Q: The target is the bacterial quinol monooxygenase YgiN, with this sequence: MIIVSGHLRVHPHDRDRFLELSRPAVSAARTTAGSHDFAVSADPVDDDRVNIYERWADRDTLEAFRGDGPSDDIAALIANAEIQEFTTVPSDARG

The starting binder is a nanobody: QVKLEESGGGSVQAGGSLRLSCAASGHIDGYYLMGWFRQVPGKEREGVARIRVGKDTTWYADSVRDRFTISQDNAKNTVYLQMNSLKLEDTAIYYCTLTDFRRSSNRYIDFVWGQGTQVTVSS

The predicted pose of the binder on its target:
Amino acid sequence: MIIVSGHLRVHPHDRDRFLELSRPAVSAARTTAGSHDFAVSADPVDDDRVNIYERWADRDTLEAFRGDGPSDDIAALIANAEIQEFTTVPSDARG
Amino acid sequence: QVKLEESGGGSVQAGGSLRLSCAASGHIDGYYLMGWFRQVPGKEREGVARIRVGKDTTWYADSVRDRFTISQDNAKNTVYLQMNSLKLEDTAIYYCTLTDFRRSSNRYIDFVWGQGTQVTVSS
């Protein structure tokens, strides 16, 4: 299982637009087989911060959804990224 | 893997112009943005301008939008920042960046940073 966690920075003036442009990808991710969770959220404290959380069944599922990356409109708004991927094991592996 | 070679900084009087250059060594194919961030000592880096490698999509910070122009020469894997009507507040270290949106493994988005180029604007 793969967890993607961290945040992006955008100019504060661009954050609402960034979130609006992200809506189709968030909706698509949540209906994709092997996507367990997908969130792109405004930070309640920093006006230039967008929090990212994703949970995927495996790397192949993640990479297939990710494709060639974000649209140019979204990519151009990203001023910084502190996002990491973690490979996890289930806490109850008896299944 | 990709290295960035920066040039073109220096000193200029307010109202003057400078042109920065940033050349990427290595094969650039796929989804990359190149451009500049700047940093005043003691403050956080701020974005200045970026361009989609191989296309004409650009982004500018509001503070520079009508004064700075970013462009690219794809044959040379080089981007240029034309800085016109320079102000005292444009004084900073300018860092060329390359952002890779196809990064695999442990990183969702990866930034490559140049060494930085000093730009000093005086009255």
């Amino acid at each position: 299982m793969i967890i993607v966690s961290g945040h992006l920075r955008v100019h504060p003036h661009d954050r609402d637009r960034f979130l609006e442009l992200s809506r189709p990808a968030v909706s698509a991710a949540r209906t994709t087989a092997g996507s367990h969770d997908f969130a792109v959220s405004a930070d309640p404290v920093d006006d230039d911060r967008v929090n990212i959380y994703e949970r995927w069944a495996d790397r192949d599922t993640l990479e297939a959804f990710r494709g060639d990356g974000p649209s140019d409109d979204i990519a151009a708004l990203i001023a910084n990224a502190e996002i990491q991927e973690f490979t996890t094991v289930p806490s109850d592996a008896r299944g | 893997q990709v290295k960035l070679e920066e040039s073109g900084g220096g000193s200029v009087q307010a109202g003057g112009s400078l042109r920065l250059s940033c050349a990427a060594s290595g094969h650039i194919d796929g989804y990359y943005l190149m451009g500049w961030f700047r940093q005043v000592p003691g403050k956080e880096r701020e974005g200045v301008a970026r361009i989609r490698v191989g296309k004409d999509t650009t982004w500018y910070a509001d503070s520079v939008r009508d004064r700075f122009t970013i462009s690219q020469d794809n044959a040379k894997n080089t981007v240029y920042l034309q800085m016109n009507s320079l102000k005292l507040e444009d004084t900073a270290i300018y860092y060329c960046t390359l952002t890779d949106f196809r990064r695999s493994s442990n990183r969702y988005i990866d930034f490559v940073w140049g060494q930085g180029t000093q730009v000093t604007v005086s009255s």

Where do they meet?

A: The site runs from a target helix carrying R66, through a loop at D68 to S71 and a short helix at D72 to L77, into a strand from I78 to E85. Numbering is sequential along each chain, not an antibody scheme. All structures and binding outcomes here are computed predictions, not laboratory measurements.

Q: The binder's L33, in CDR1, rests against target A75. Would L33K make it bind any differently?

A: Yes, more weakly, by prediction. The mutant has no reliable placement on the target. Lysine probably suits this spot poorly because it brings a charge against alanine's nonpolar methyl group. The parent sequence, meaning the best design so far, keeps L33.

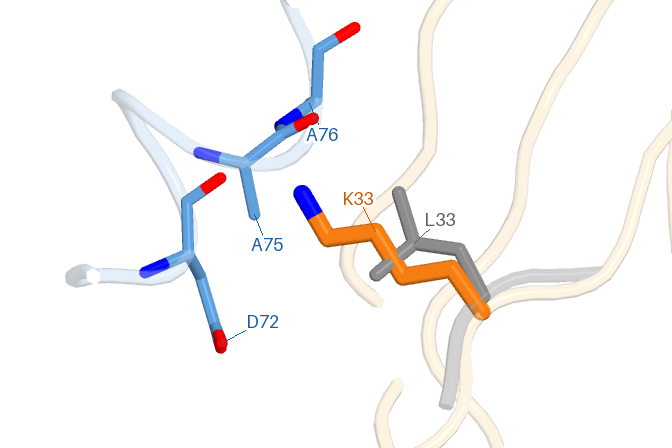
L33K is overlaid on the parent pose near target D72, A75 and A76, with the old side chain gray, the new one orange and target residues blue. Each close-up shows one of several predicted models, with close polar atoms joined by dashes; the text counts only contacts that most of the models share.

Q: In CDR2, R50 hydrogen-bonds to the backbone of target A76 and I78. What's the verdict on R50G?

A: Unfavourable, with weaker predicted binding and no dependable pose. Arginine can donate hydrogen bonds to backbone carbonyls where the target's helix ends, and glycine presumably gives up that anchor. R50 stays.

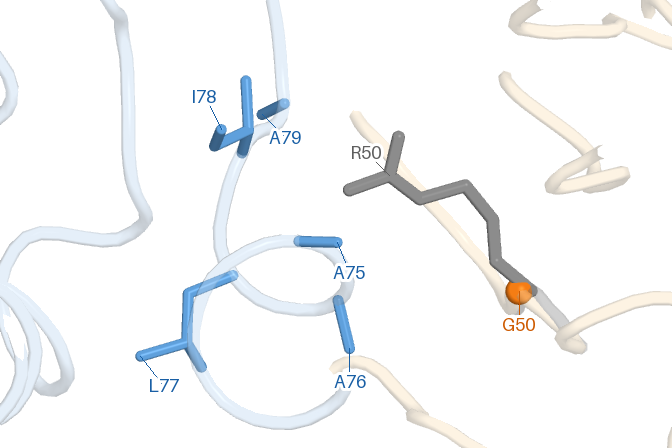
R50G is overlaid on the parent pose beside target A75 to A79.

Q: R107, in CDR3, only grazes target I83. With R107N, would you call the binder stronger or weaker?

A: Neither; the prediction is comparable. Asparagine brushes target I83 and Q84, and binder Y31 gains contact with target D68. The arginine's charge seems to contribute little here, and the change is not kept.

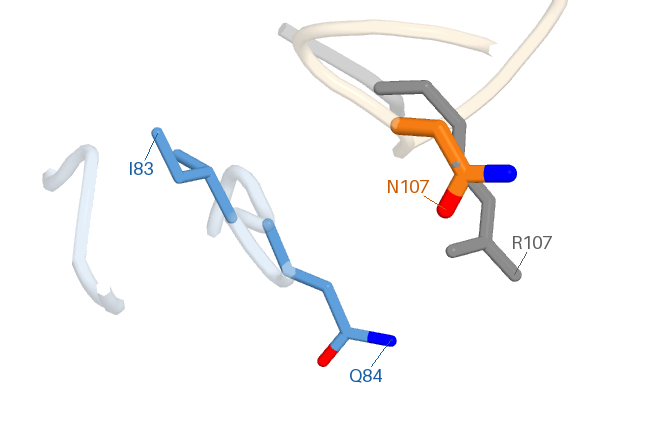
R107N is shown with target I83 and Q84.

Q: Would R50V, replacing the arginine that bonds to the target backbone at A76 and I78, alter binding?

A: Yes, it is predicted to weaken, and the mutant's position is uncertain. Valine's short, branched side chain cannot donate hydrogen bonds, which likely explains the loss. The parent sequence stands.

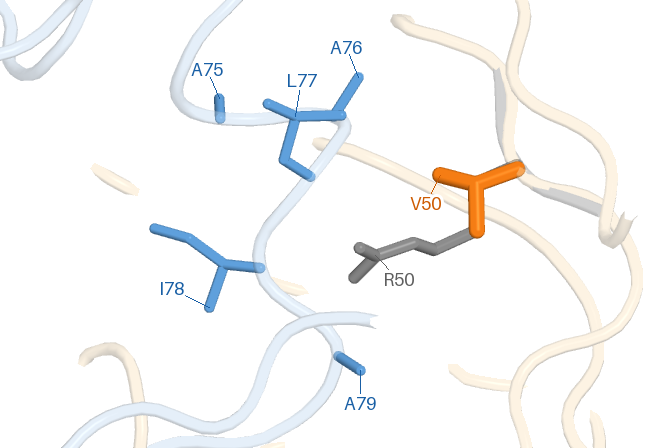
R50V is overlaid on the parent pose beside target A75 to A79.

Q: Y31, in CDR1, lies against target P70 and hydrogen-bonds to D72 and the backbone from P70 to D72. What's the verdict on Y31I?

A: Neutral, with predicted binding essentially unchanged. Isoleucine trades those contacts for packing against target D68. Meanwhile, binder T57 gains a hydrogen bond to target D72, and binder W59 meets target L77. These gains may offset the losses, or the tyrosine's bonds may be worth little. Y31 remains.

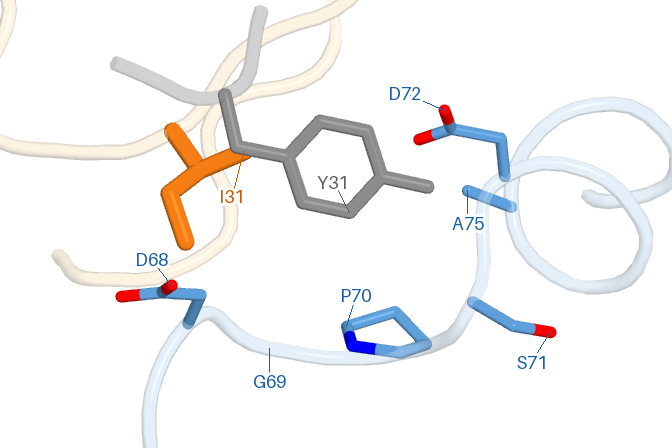
Y31I is shown with target D68 to D72 and A75.

Q: F111, in CDR3, covers A79, N80 and A81 on the target's strand. Would F111E give a stronger or weaker binder?

A: Weaker, in the prediction, and no convincing complex emerges. Glutamate probably cannot replace the ring's broad packing, and burying its charge against alanines would be costly. F111 is retained.

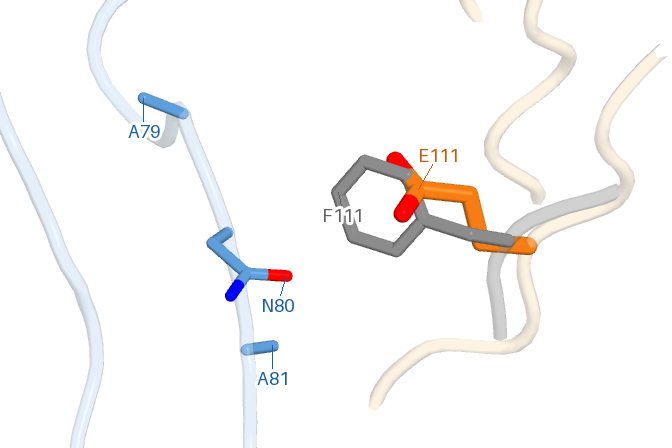
F111E is overlaid on the parent pose near target A79, N80 and A81.

Q: R52, in CDR2, leans on target D72 and forms a salt bridge with it. Would R52E bind any differently?

A: Yes, it is expected to bind more weakly. Its placement is unresolved, but reversing the charge likely turns attraction to the aspartate into repulsion. The parent sequence keeps R52.

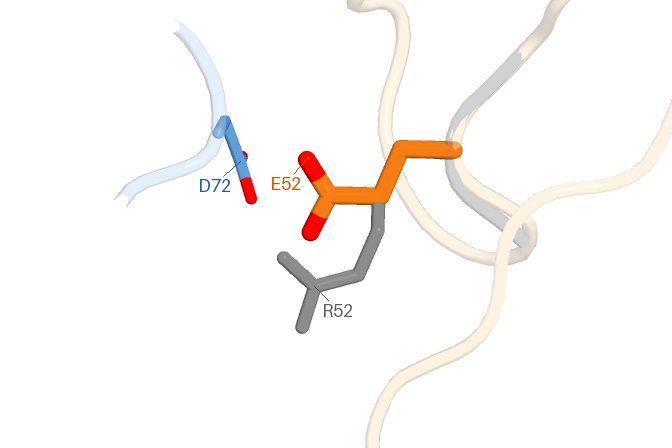
R52E is overlaid on the parent pose next to target D72.

Q: What's the verdict on R50F, which puts a ring where the binder hydrogen-bonds to the backbone of target A76 and I78?

A: Strongly unfavourable, with far weaker predicted binding and no trustworthy pose. Phenylalanine offers the carbonyls no donor, and its rigid bulk may also crowd the end of the helix. The change is dropped.

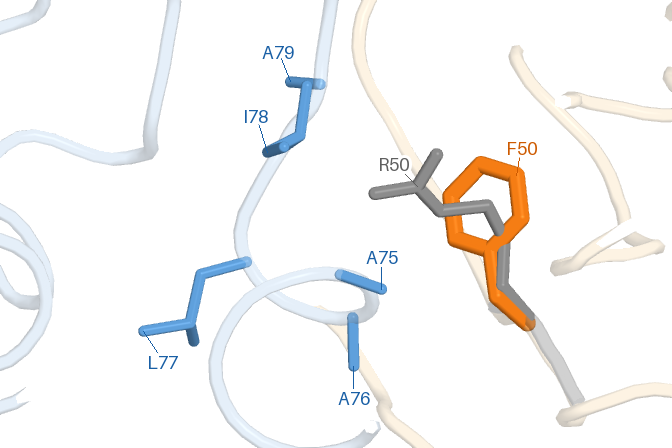
R50F is overlaid on the parent pose beside target A75 to A79.

Q: T99, in CDR3, makes no consistent contact with the target. With T99L, is the binder stronger or weaker?

A: Stronger, as modelled. Leucine reaches target A75 and I78, plausibly filling a nonpolar gap that the smaller threonine leaves open. Elsewhere, binder Y31 and I109 gain packing against target D68 and I83 respectively, and binder T57 hydrogen-bonds to target D72. This mutant becomes the parent sequence.

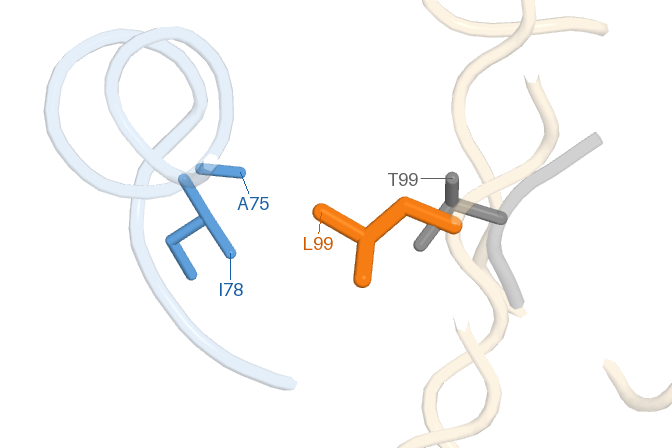
T99L is shown with target A75 and I78.

Q: Binder R107 still just skims target I83. Would R107F bind any differently from the new parent sequence?

A: Yes, far more weakly, according to the prediction, with no settled placement. Losing so faint a contact doesn't explain that. Since polar asparagine is tolerated in the starting design, a large hydrophobic ring may disturb the loop. R107 stays.

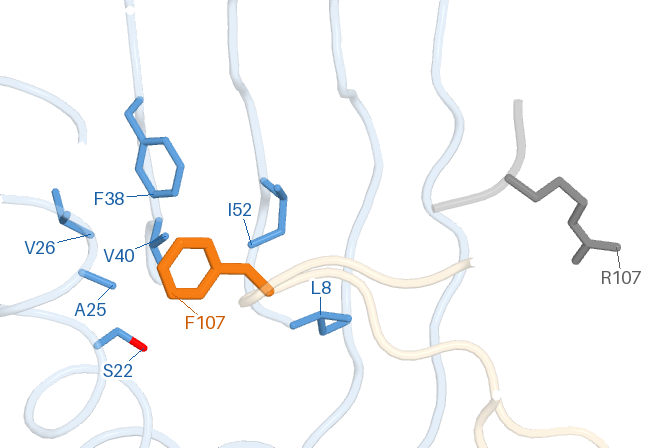
R107F is overlaid on the parent pose, with target residues including L8, V26, F38 and I52.

Q: Y108, in CDR3, sits against target R66 and I83, and now shares a backbone hydrogen bond with I83. What's the verdict on Y108L?

A: Unfavourable: computed binding weakens. Leucine still touches target R66 and I83 and adds V4, but the backbone bond is gone. The flat ring may hold the loop against the strand better, and Y108 is kept.

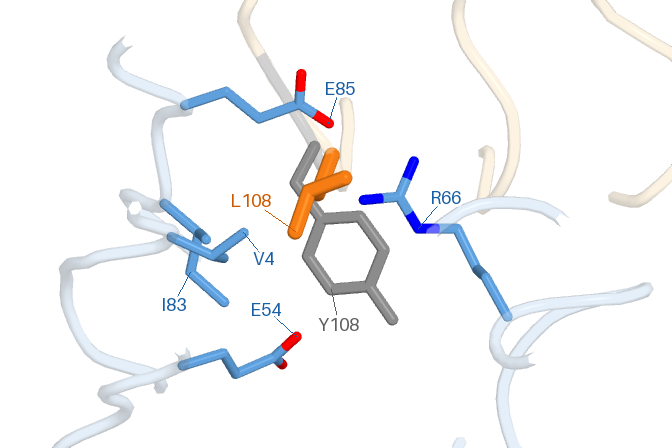
Y108L is shown with target V4, E54, R66, I83 and E85.

Q: T57, in CDR2, touches target D72 and hydrogen-bonds to it. Would you call T57R stronger or weaker?

A: Stronger, by prediction. Arginine forms a salt bridge with target D73, while binder W59 settles against target D72. The longer, positive side chain probably helps by engaging the neighbouring acid while binder R52 already serves D72. T57R joins T99L in the parent sequence.

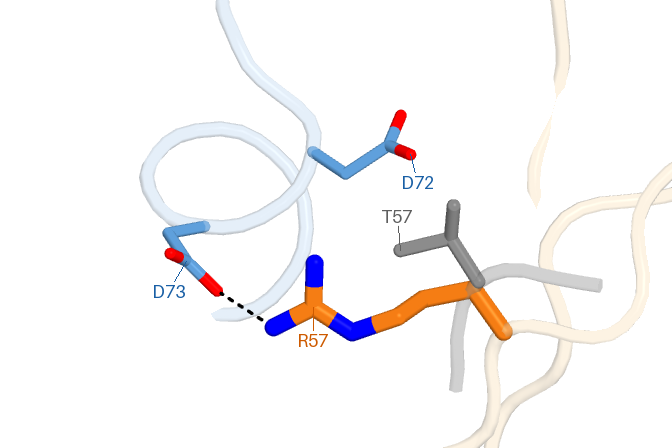
T57R is shown with target D72 and D73.

Q: F101, in CDR3, nestles against target P70, A75 and I78. Would F101L make any difference to binding?

A: Yes, predicted binding is much weaker, and the mutant cannot be placed with confidence. Leucine is also hydrophobic, so this patch seems to need the ring's size or flat shape. F101 remains.

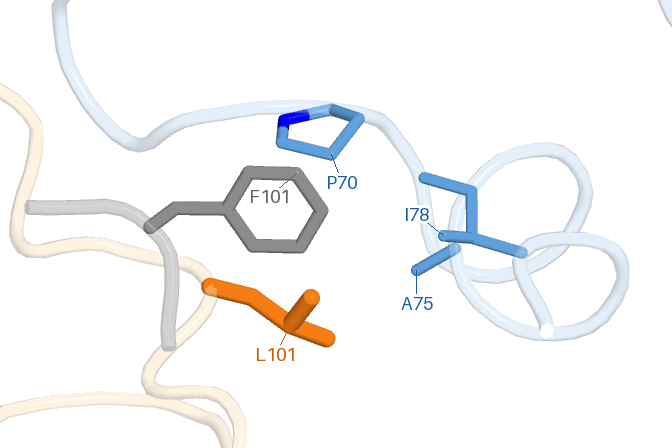
F101L is shown with target P70, A75 and I78.

Q: Its CDR3 neighbour D100 has no lasting target contact. What's the verdict on D100L?

A: Favourable: modelled binding improves. Leucine has no regular contact either. Binder Y31 instead gains packing and a hydrogen bond with target D72, while letting go of D68, G69 and the P70 backbone. The effect appears indirect, perhaps through loop shape or the removal of a negative charge near an acidic site. D100L is carried forward.

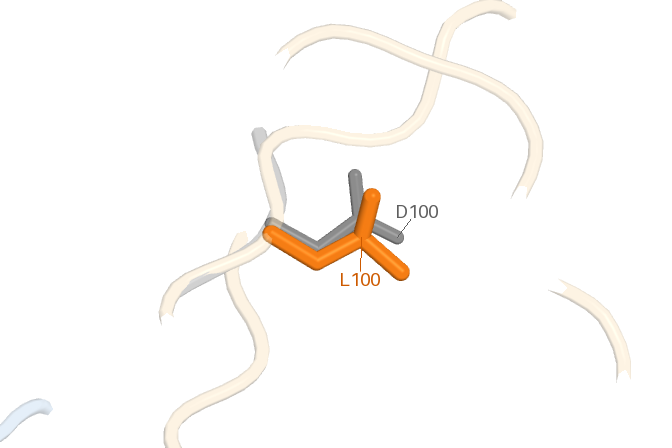
D100L is shown with no target residue close enough to draw.

Q: N106, in CDR3, now lightly brushes target R59 and E85. Would N106D give a stronger or weaker binder?

A: Neither; it is predicted to be much as before. Aspartate makes no persistent target contact, suggesting that this side chain is peripheral. The parent sequence keeps N106.

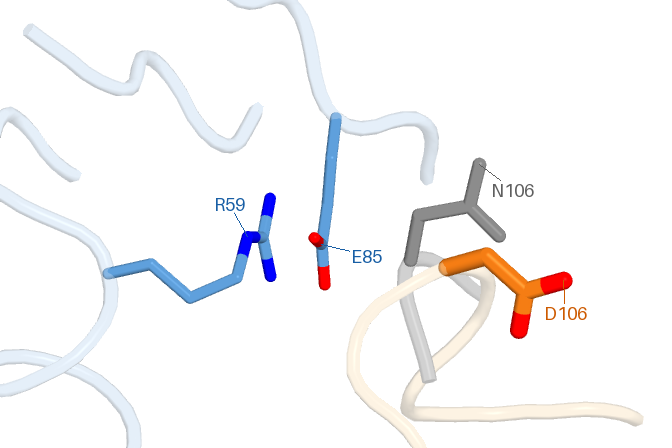
N106D is shown with target R59 and E85.

Q: Binder R57 has its salt bridge to target D73. Would R57N alter binding?

A: Yes, it is expected to weaken. Asparagine hydrogen-bonds to target D72, as threonine does, and binder Y31 adds a bond to that residue's backbone. These apparently do not make up for the charge pairing, so R57 stays.

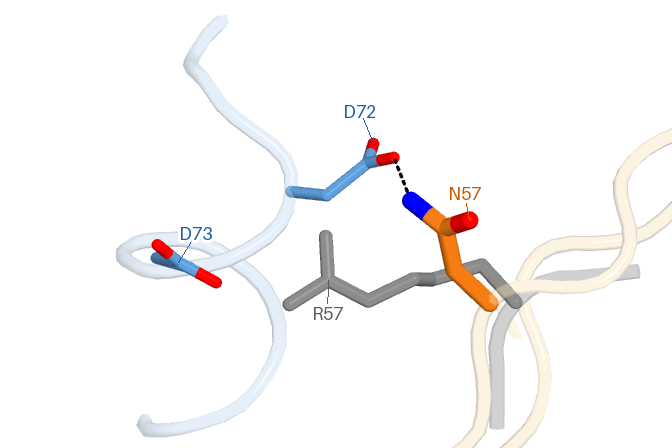
R57N is shown with target D72 and D73.

Q: Binder R50 still holds the target backbone at A76 and I78. What's the verdict on R50L?

A: Very unfavourable, with far weaker computed binding. Leucine rests on target A76 without the hydrogen bonds. Binder Y31 also leaves target D72 and A75 for D68 and G69. Like glycine, valine and phenylalanine, leucine lacks a side-chain donor, the likely common problem. The change is discarded.

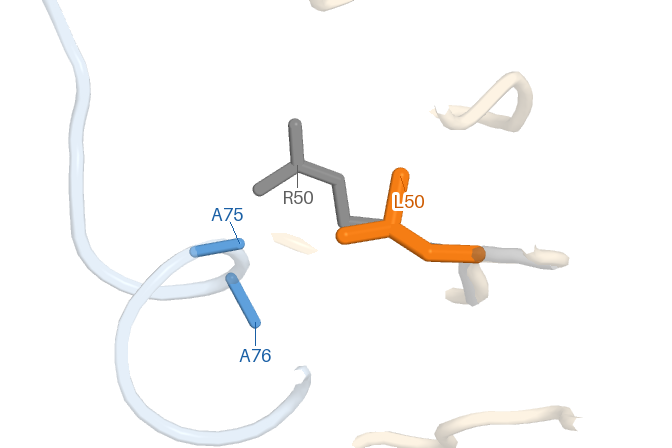
R50L is shown near target A75 and A76, with the parent binder overlaid on the mutant's pose.

Q: Which design comes out best overall?

A: The one carrying T57R, T99L and D100L. It has a confidently modelled interface and is predicted to bind far better than the starting nanobody. Its sequence is: QVKLEESGGGSVQAGGSLRLSCAASGHIDGYYLMGWFRQVPGKEREGVARIRVGKDRTWYADSVRDRFTISQDNAKNTVYLQMNSLKLEDTAIYYCTLLLFRRSSNRYIDFVWGQGTQVTVSS

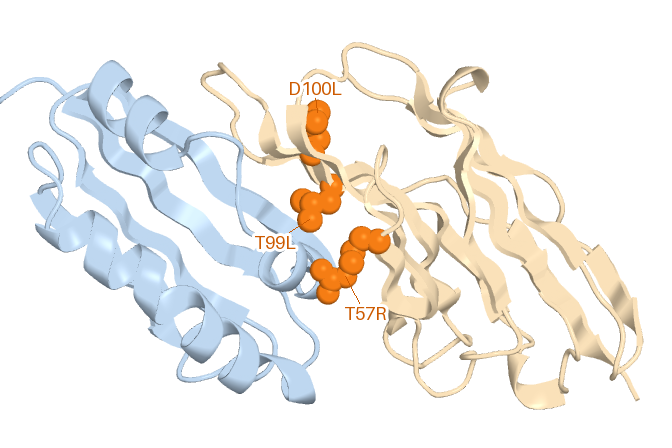
The whole final complex shows the target in pale blue, the binder in pale orange and the changed side chains as orange spheres.

Q: So what does this target want from a binder?

A: The predictions favour positive, hydrogen-bonding side chains in CDR2. Binder R50 grips the target backbone at A76 and I78, binder R52 and K55 pair with target D72, and binder R57 pairs with target D73.

They also favour nonpolar cover from target P70 to N80, supplied by the binder's leucines at 33 and 99 and phenylalanines at 101 and 111, with binder Y108 against target R66. At binder position 100, leucine is preferred to aspartate even without steady contact. Y31I, N106D and R107N are tolerated but bring no predicted gain.

In the binder, the predictions argue against lysine at 33, glutamate at 52 or 111, phenylalanine at 107, trading the rings at 101 or 108 for leucine, and any loss of the hydrogen-bond donors at 50.